# Mutating a nanobody against thioredoxin

The surface this nanobody covers on thioredoxin from Actinomycetes is made mostly of loops, with an exposed tryptophan, several acidic side chains and the edge of a helix. All structures and binding outcomes described here are computed, not measured.

Target sequence: MAGTVIDVTDADFEARVVKGTGPVPAVFRAEWSDVCRALDPVLVDVAKEYSGRLTVARLDIDESPTTTQKYGINQIPTLHVFKGGRIAGTWIGPANKARVVALVTPHL

Starting binder sequence: QGQLVESGGGLVQPGGSLRLSCADAGDNLGLYVTAWYRQAPGKERELVARILPDGSIKYADFVKGRFTISRDNAKSTLYLQMNSLKPEDTAMYYCARFDLTGAGYYITYWGQGTRVTVSA

Predicted structure:
Amino acid sequence: MAGTVIDVTDADFEARVVKGTGPVPAVFRAEWSDVCRALDPVLVDVAKEYSGRLTVARLDIDESPTTTQKYGINQIPTLHVFKGGRIAGTWIGPANKARVVALVTPHL
Amino acid sequence: QGQLVESGGGLVQPGGSLRLSCADAGDNLGLYVTAWYRQAPGKERELVARILPDGSIKYADFVKGRFTISRDNAKSTLYLQMNSLKPEDTAMYYCARFDLTGAGYYITYWGQGTRVTVSA
């Protein structure tokens, strides 16, 4: 499968992100936020460039409040890199591709 | 900025109505993304309704037309009109405001909550 961004919810976050094989940068975001939407092309580019080495996930805080609350998300966008069931890295706020690459590559 | 303060909760019979209010004396809530969430005992917090500054509204599926989110920008007050209340609506109801910071991300501010009990 070519690298794509997966959309996850409370129903599948544990299976696809926490228990995922390899690192999973997970983005907590909201559709109504222009700042969060500006990340979309960046996430697609990262998913394509690192195809087969990581999975990029998005979670909408309106649709998945349980996971949002579990991880104490009070700021969006928030990017957590999940690896081995743990948060290995965090970035909050707008990000260009270079920032996202810098966040994920130490964990590949 | 003041603290978000919810009011209007209480004990009501099934089929009854309540109107919740949320105010921030230091700000006009109509300028922000605002929402009502609820948390029943032993359960996770869930979205009830959200309203954007442009007036766009989203309701959770369980609302099914029974609740209406609104605001009075002149008074800086957010409302939740709850009709046809059911025992499963028993929860703590929270007001939330989402502020865009100068650093380019949103921060969520929460009220302390107001309790709604629907007694069968």
């Amino acid at each position: 499968m070519a690298g794509t961004v997966i959309d996850v919810t409370d129903a599948d976050f544990e299976a696809r992100v926490v228990k995922g094989t390899g690192p999973v940068p997970a983005v907590f975001r909201a559709e109504w936020s222009d700042v969060c939407r500006a990340l979309d092309p960046v996430l697609v580019d990262v998913a394509k460039e690192y195809s087969g080495r990581l999975t990029v996930a998005r979670l909408d805080i309106d649709e998945s409040p349980t996971t949002t609350q579990k991880y104490g998300i009070n700021q969006i966008p928030t990017l957590h890199v999940f690896k081995g069931g743990r948060i290995a890295g965090t970035w909050i706020g707008p990000a260009n591709k270079a920032r996202v690459v810098a966040l994920v590559t130490p964990h590949l | 900025q003041g603290q978000l303060v919810e009011s209007g909760g209480g004990l009501v019979q099934p089929g009854g109505s309540l109107r919740l209010s949320c105010a921030d004396a230091g700000d006009n809530l109509g300028l922000y993304v605002t929402a009502w969430y609820r948390q029943a005992p032993g359960k996770e917090r869930e979205l009830v309704a959200r309203i954007l500054p442009d007036g766009s509204i989203k309701y959770a599926d369980f609302v099914k037309g029974r609740f209406t989110i609104s605001r009075d920008n002149a008074k800086s007050t957010l409302y939740l009109q709850m009709n046809s209340l059911k025992p499963e609506d028993t929860a703590m109801y929270y007001c939330a405001r989402f502020d865009l910071t100068g650093a380019g991300y949103y921060i969520t501010y929460w009220g302390q909550g107001t309790r709604v009990t629907v007694s069968a």

Residues are numbered sequentially along each chain, not by an antibody scheme. Each round mutates the template, meaning the best design so far.

## Round 1: Y106W

Binder Tyr106, in the CDR3 loop, touches target Trp32, Ser33 and Ile76, sharing a backbone hydrogen bond with Ile76. Does Y106W make the binder stick better?

Result: No, predicted binding is worse, and tyrosine stays. Tryptophan keeps these contacts and adds a hydrogen bond to target Ser33. Elsewhere, binder Glu44 approaches the like-charged target Asp10, which may offset that gain.

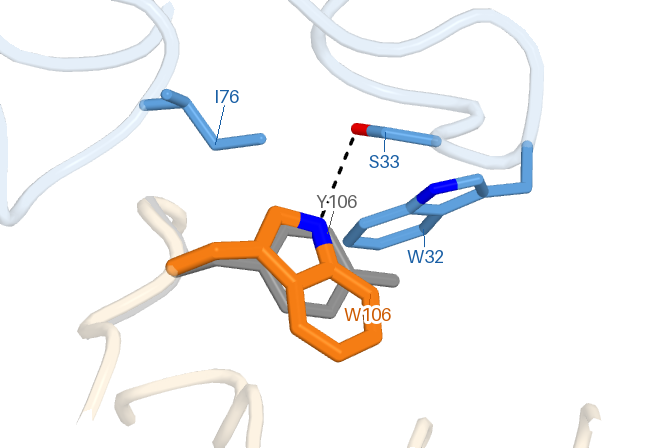
Y106W beside target Trp32, Ser33 and Ile76, with the old side chain gray, the new one orange and target residues blue. Here and below, any dashes link polar atoms that lie close in one sampled model; the text goes by what most predictions agree on, which may be fewer bonds.

## Round 2: V33F

Binder Val33, in CDR1, rests against target Trp32. Does V33F improve affinity?

Result: No, predicted affinity drops sharply, so valine stays. The binder can no longer be placed reliably on the target, perhaps because the ring is too bulky here.

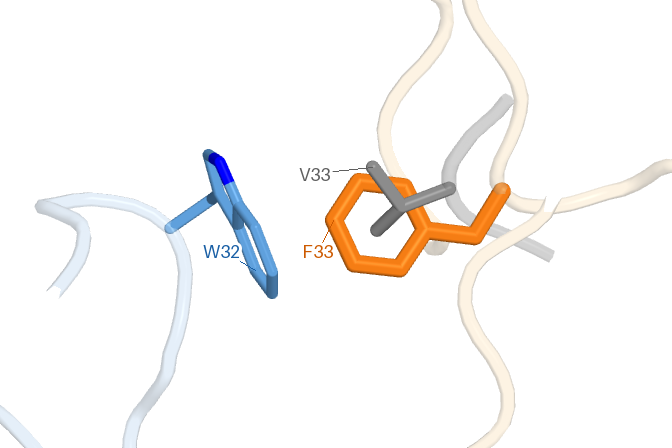
V33F beside target Trp32.

## Round 3: R50N

Binder Arg50, in CDR2, lies against target Trp32 and forms a salt bridge with target Asp62. Would R50N disrupt binding?

Result: Yes, modelled binding weakens, and arginine stays. Asparagine hardly reaches either partner. Losing the charge pair probably outweighs a new hydrogen bond from binder Tyr37 to target Asp62.

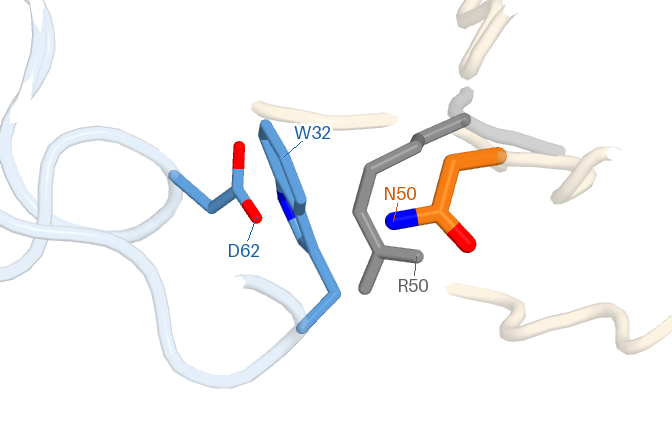
R50N beside target Trp32 and Asp62.

## Round 4: G104W

Binder Gly104, in CDR3, only grazes target Val35 and Pro94. What would you expect G104W to do to binding?

Result: It is predicted to strengthen it, and G104W joins the template. The binder shifts, with Trp104 lying against target Gly93 and Pro94 and making a backbone hydrogen bond to target Ile76. Binder Tyr37 gains contact with target Asp62 and Pro65, while some other contacts lapse. The benefit may come from the new seating as much as from the ring.

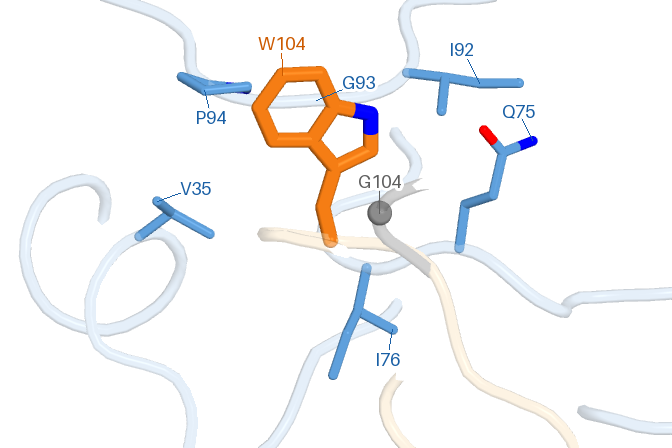
G104W near target Ile76, Gly93 and Pro94, with the old binder laid onto the new pose.

## Round 5: L100V

Binder Leu100, in CDR3, touches target Trp32. Suppose L100V were present: would the binder be poorer?

Result: No, it is predicted to be about as good, and the template is unchanged. Valine still reaches target Trp32, so a smaller hydrophobic group seems sufficient.

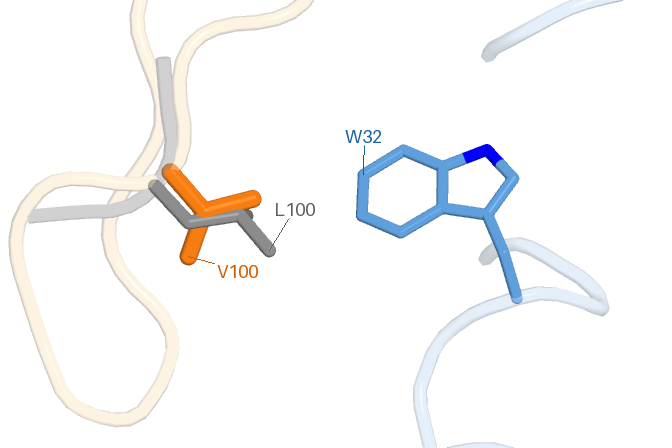
L100V beside target Trp32.

## Round 6: L52H

Binder Leu52, in CDR2, also sits against target Trp32. Does L52H make the binder stick better?

Result: No, computed binding is worse, so leucine stays. Histidine keeps the contact, but its polar ring probably suits the tryptophan less well than an aliphatic chain does.

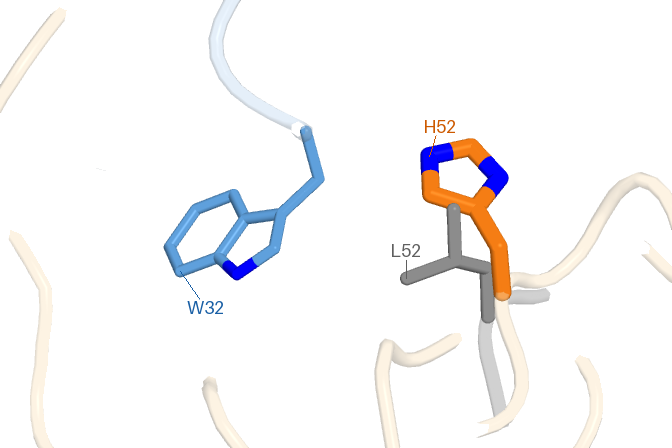
L52H beside target Trp32.

## Round 7: F98L

Binder Phe98, in CDR3, contacts target Trp32 and Asp62. Does F98L improve affinity?

Result: No, predicted affinity is steady, and phenylalanine stays. Leucine retains only the contact with target Trp32, suggesting that hydrophobic cover there needs no aromatic ring.

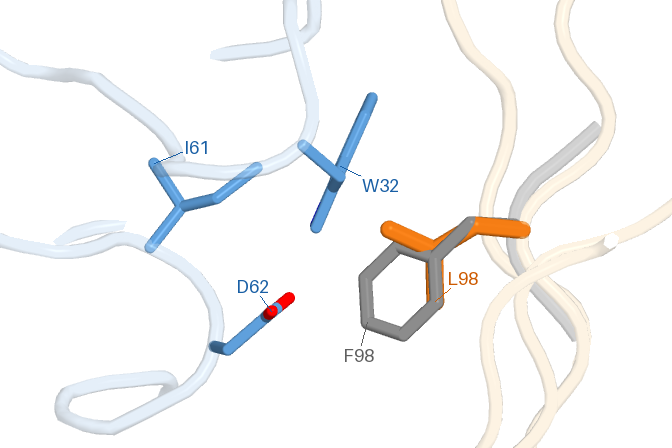
F98L beside target Trp32, Ile61 and Asp62.

## Round 8: L52F

The template's Leu52 still leans on target Trp32. Would L52F disrupt binding?

Result: Yes, the predicted disruption is severe, and leucine stays. No reliable bound arrangement emerges. Taken with histidine, this suggests that rings fit poorly here, even hydrophobic ones.

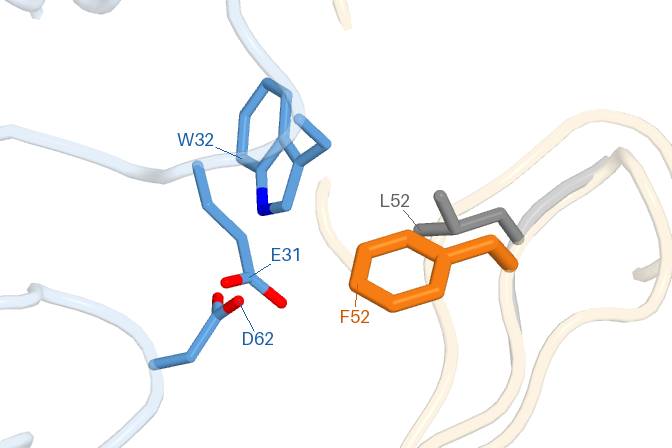
L52F beside target Glu31, Trp32 and Asp62.

## Round 9: I107E

Binder Ile107, in CDR3, has no consistent contact with the target. What, if anything, should I107E do to binding?

Result: It is predicted to strengthen it, and I107E is carried forward. Glutamate has no consistent target partner either, so the contacts do not explain the gain.

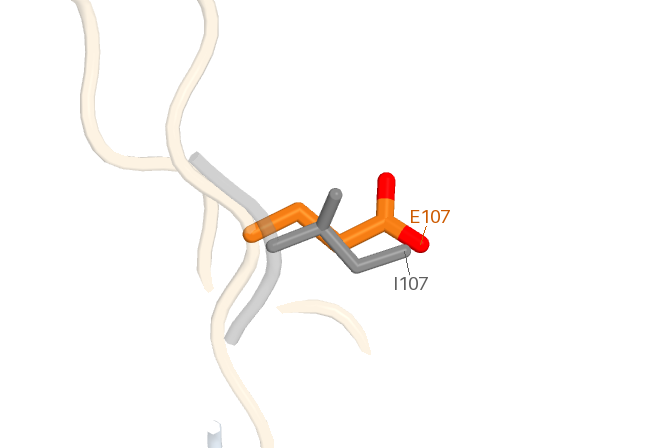
I107E, with no target residue close enough to draw.

## Round 10: Y106H

Binder Tyr106 now nestles among target Ile61, Ile73, Asn74, Gln75 and Ile76. Its side chain hydrogen-bonds to the Ile73 backbone, and its backbone to that of Asn74. With Y106H, would the binder be poorer?

Result: Yes, far poorer in the prediction, so tyrosine stays. Histidine merely brushes target Asn74, and is probably too small and polar for this partly hydrophobic site.

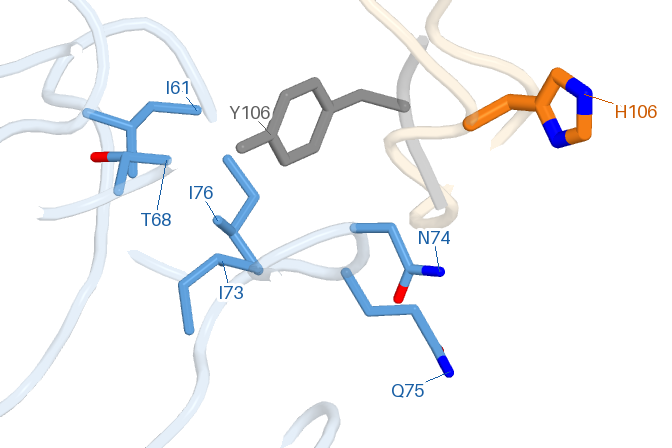
Y106H near target Ile61, Ile73, Asn74 and Ile76.

## Round 11: Y106F

Binder Tyr106 offers its hydroxyl to the backbone of target Ile73. Does Y106F, which removes that group, make the binder stick better?

Result: No, modelled binding stays roughly where it was, and tyrosine remains. Phenylalanine touches the same residues and keeps the backbone bond to target Asn74, so the ring appears to matter more than the hydroxyl.

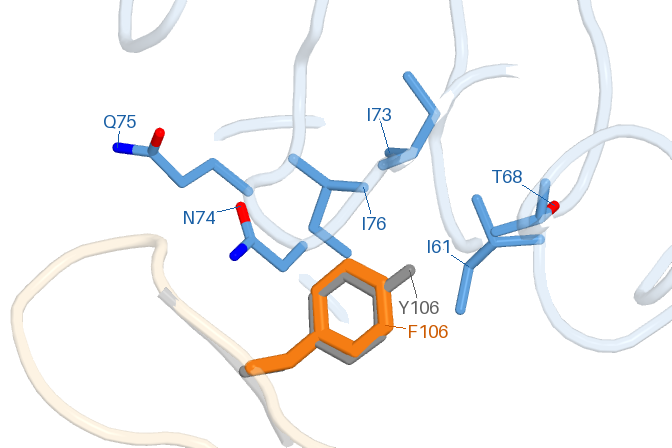
Y106F near target Ile61, Ile73, Asn74 and Ile76.

## Round 12: Y105R

Binder Tyr105, in CDR3, lies against target Gln75. Does Y105R improve affinity?

Result: Yes, predicted affinity improves, and Y105R enters the template. Arginine keeps that contact, while binder Phe98 now reaches target Ile61. A subtle resettling of the loop may be responsible.

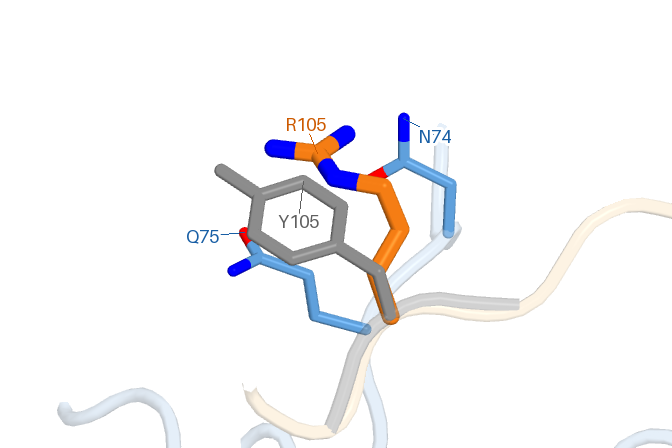
Y105R beside target Asn74 and Gln75.

## Round 13: Y106H

In the updated template, Tyr106 still contacts target Ile61 and the stretch from Ile73 to Ile76. Would Y106H disrupt binding here?

Result: Yes, computed binding is far worse, and tyrosine stays. Histidine holds most contacts this time, but loses both packing and hydrogen bonding with target Ile73, and binder Phe98 leaves target Ile61. Since phenylalanine manages without that hydrogen bond, poorer hydrophobic packing is the likelier cause.

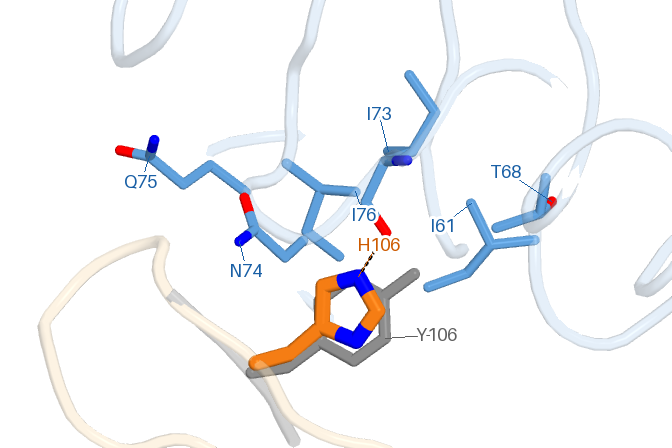
Y106H near target Ile61, Ile73, Gln75 and Ile76.

## Round 14: W104G

Binder Trp104 touches target Gln75, Gly93 and Pro94, and shares a backbone hydrogen bond with target Ile76. What would you expect from the reversal W104G?

Result: Little change in predicted binding, and tryptophan stays. Glycine loses the packing but keeps the backbone bond. The ring seems dispensable in this template, perhaps because the intervening mutations help hold the loop in place.

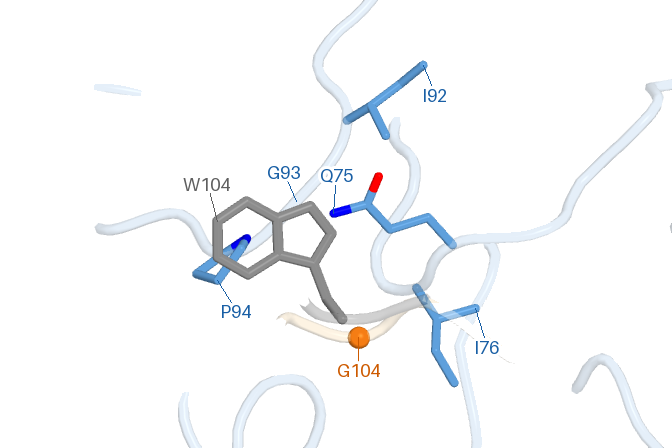
W104G near target Gln75, Ile76, Gly93 and Pro94.

## Round 15: R50W

Binder Arg50 now forms salt bridges with target Glu31 and Asp62 while touching target Trp32. Suppose R50W were present: would the binder be poorer?

Result: Yes, it is predicted to be much poorer, so arginine stays. Tryptophan only rests against target Asp62, and binder Phe98 and Tyr106 lose contacts too. As with asparagine, the missing charge is a likely cause, perhaps compounded by bulk.

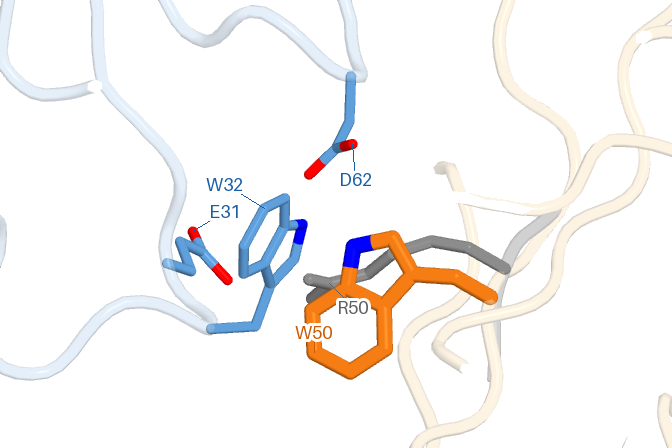
R50W beside target Glu31, Trp32 and Asp62.

## Round 16: R105N

Binder Arg105 sits against target Gln75. Does R105N make the binder stick better?

Result: No, modelled binding is about the same, and arginine remains. Asparagine keeps the contact and adds a hydrogen bond to target Gln75, so positive charge seems unnecessary here.

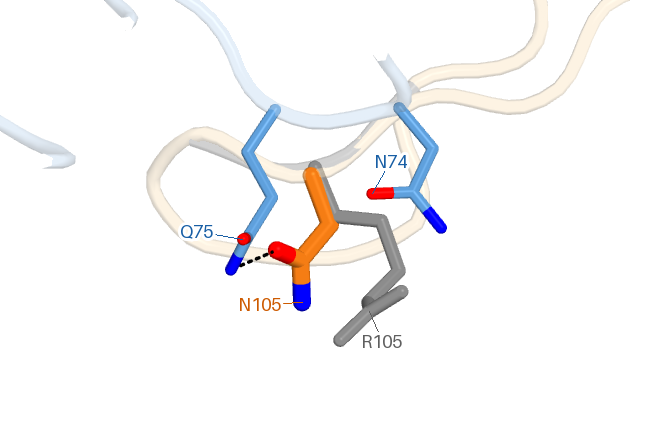
R105N beside target Asn74 and Gln75.

## The final design: G104W+Y105R+I107E

The best design carries G104W+Y105R+I107E. It is predicted to bind far better than the starting nanobody, with a confidently modelled interface.

Final binder sequence: QGQLVESGGGLVQPGGSLRLSCADAGDNLGLYVTAWYRQAPGKERELVARILPDGSIKYADFVKGRFTISRDNAKSTLYLQMNSLKPEDTAMYYCARFDLTGAWRYETYWGQGTRVTVSA

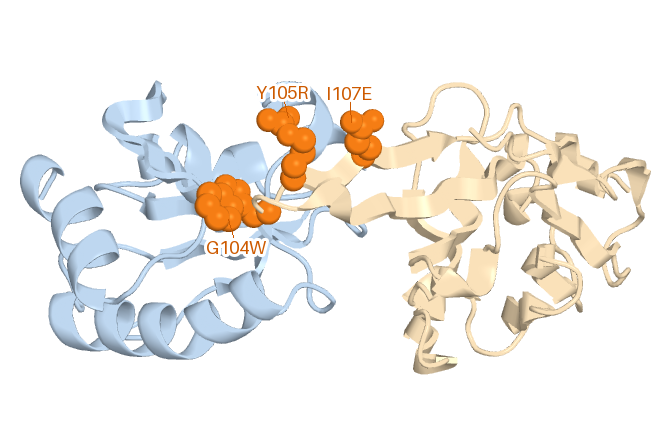
The final complex, with the target pale blue, the binder pale orange and the side chains of G104W+Y105R+I107E as orange spheres.

## What this target wants from a binder

The predictions favor hydrophobic cover for target Trp32, supplied by binder Val33, Leu52, Phe98 and Leu100. Somewhat smaller side chains are tolerated at 98 or 100. Next to this patch, they favor positive charge: binder Arg50 pairs with target Glu31 and Asp62, and binder Lys58, never mutated, pairs with target Glu31 and Glu63.

In CDR3, they favor tyrosine or phenylalanine at 106, against target Ile61, Ile73 and Ile76, with the loop's backbone hydrogen-bonded to target Asn74 and Ile76. Arginine or asparagine suits binder position 105, and glutamate is preferred to isoleucine at 107 for unclear reasons. Tryptophan at 104 helps when introduced, though glycine does about as well in the final template.

On the binder, the predictions argue against phenylalanine at 33, histidine or phenylalanine at 52, losing the arginine at 50, and histidine at 106. Tryptophan at 106 is also disfavored, though it is tested only in the starting design.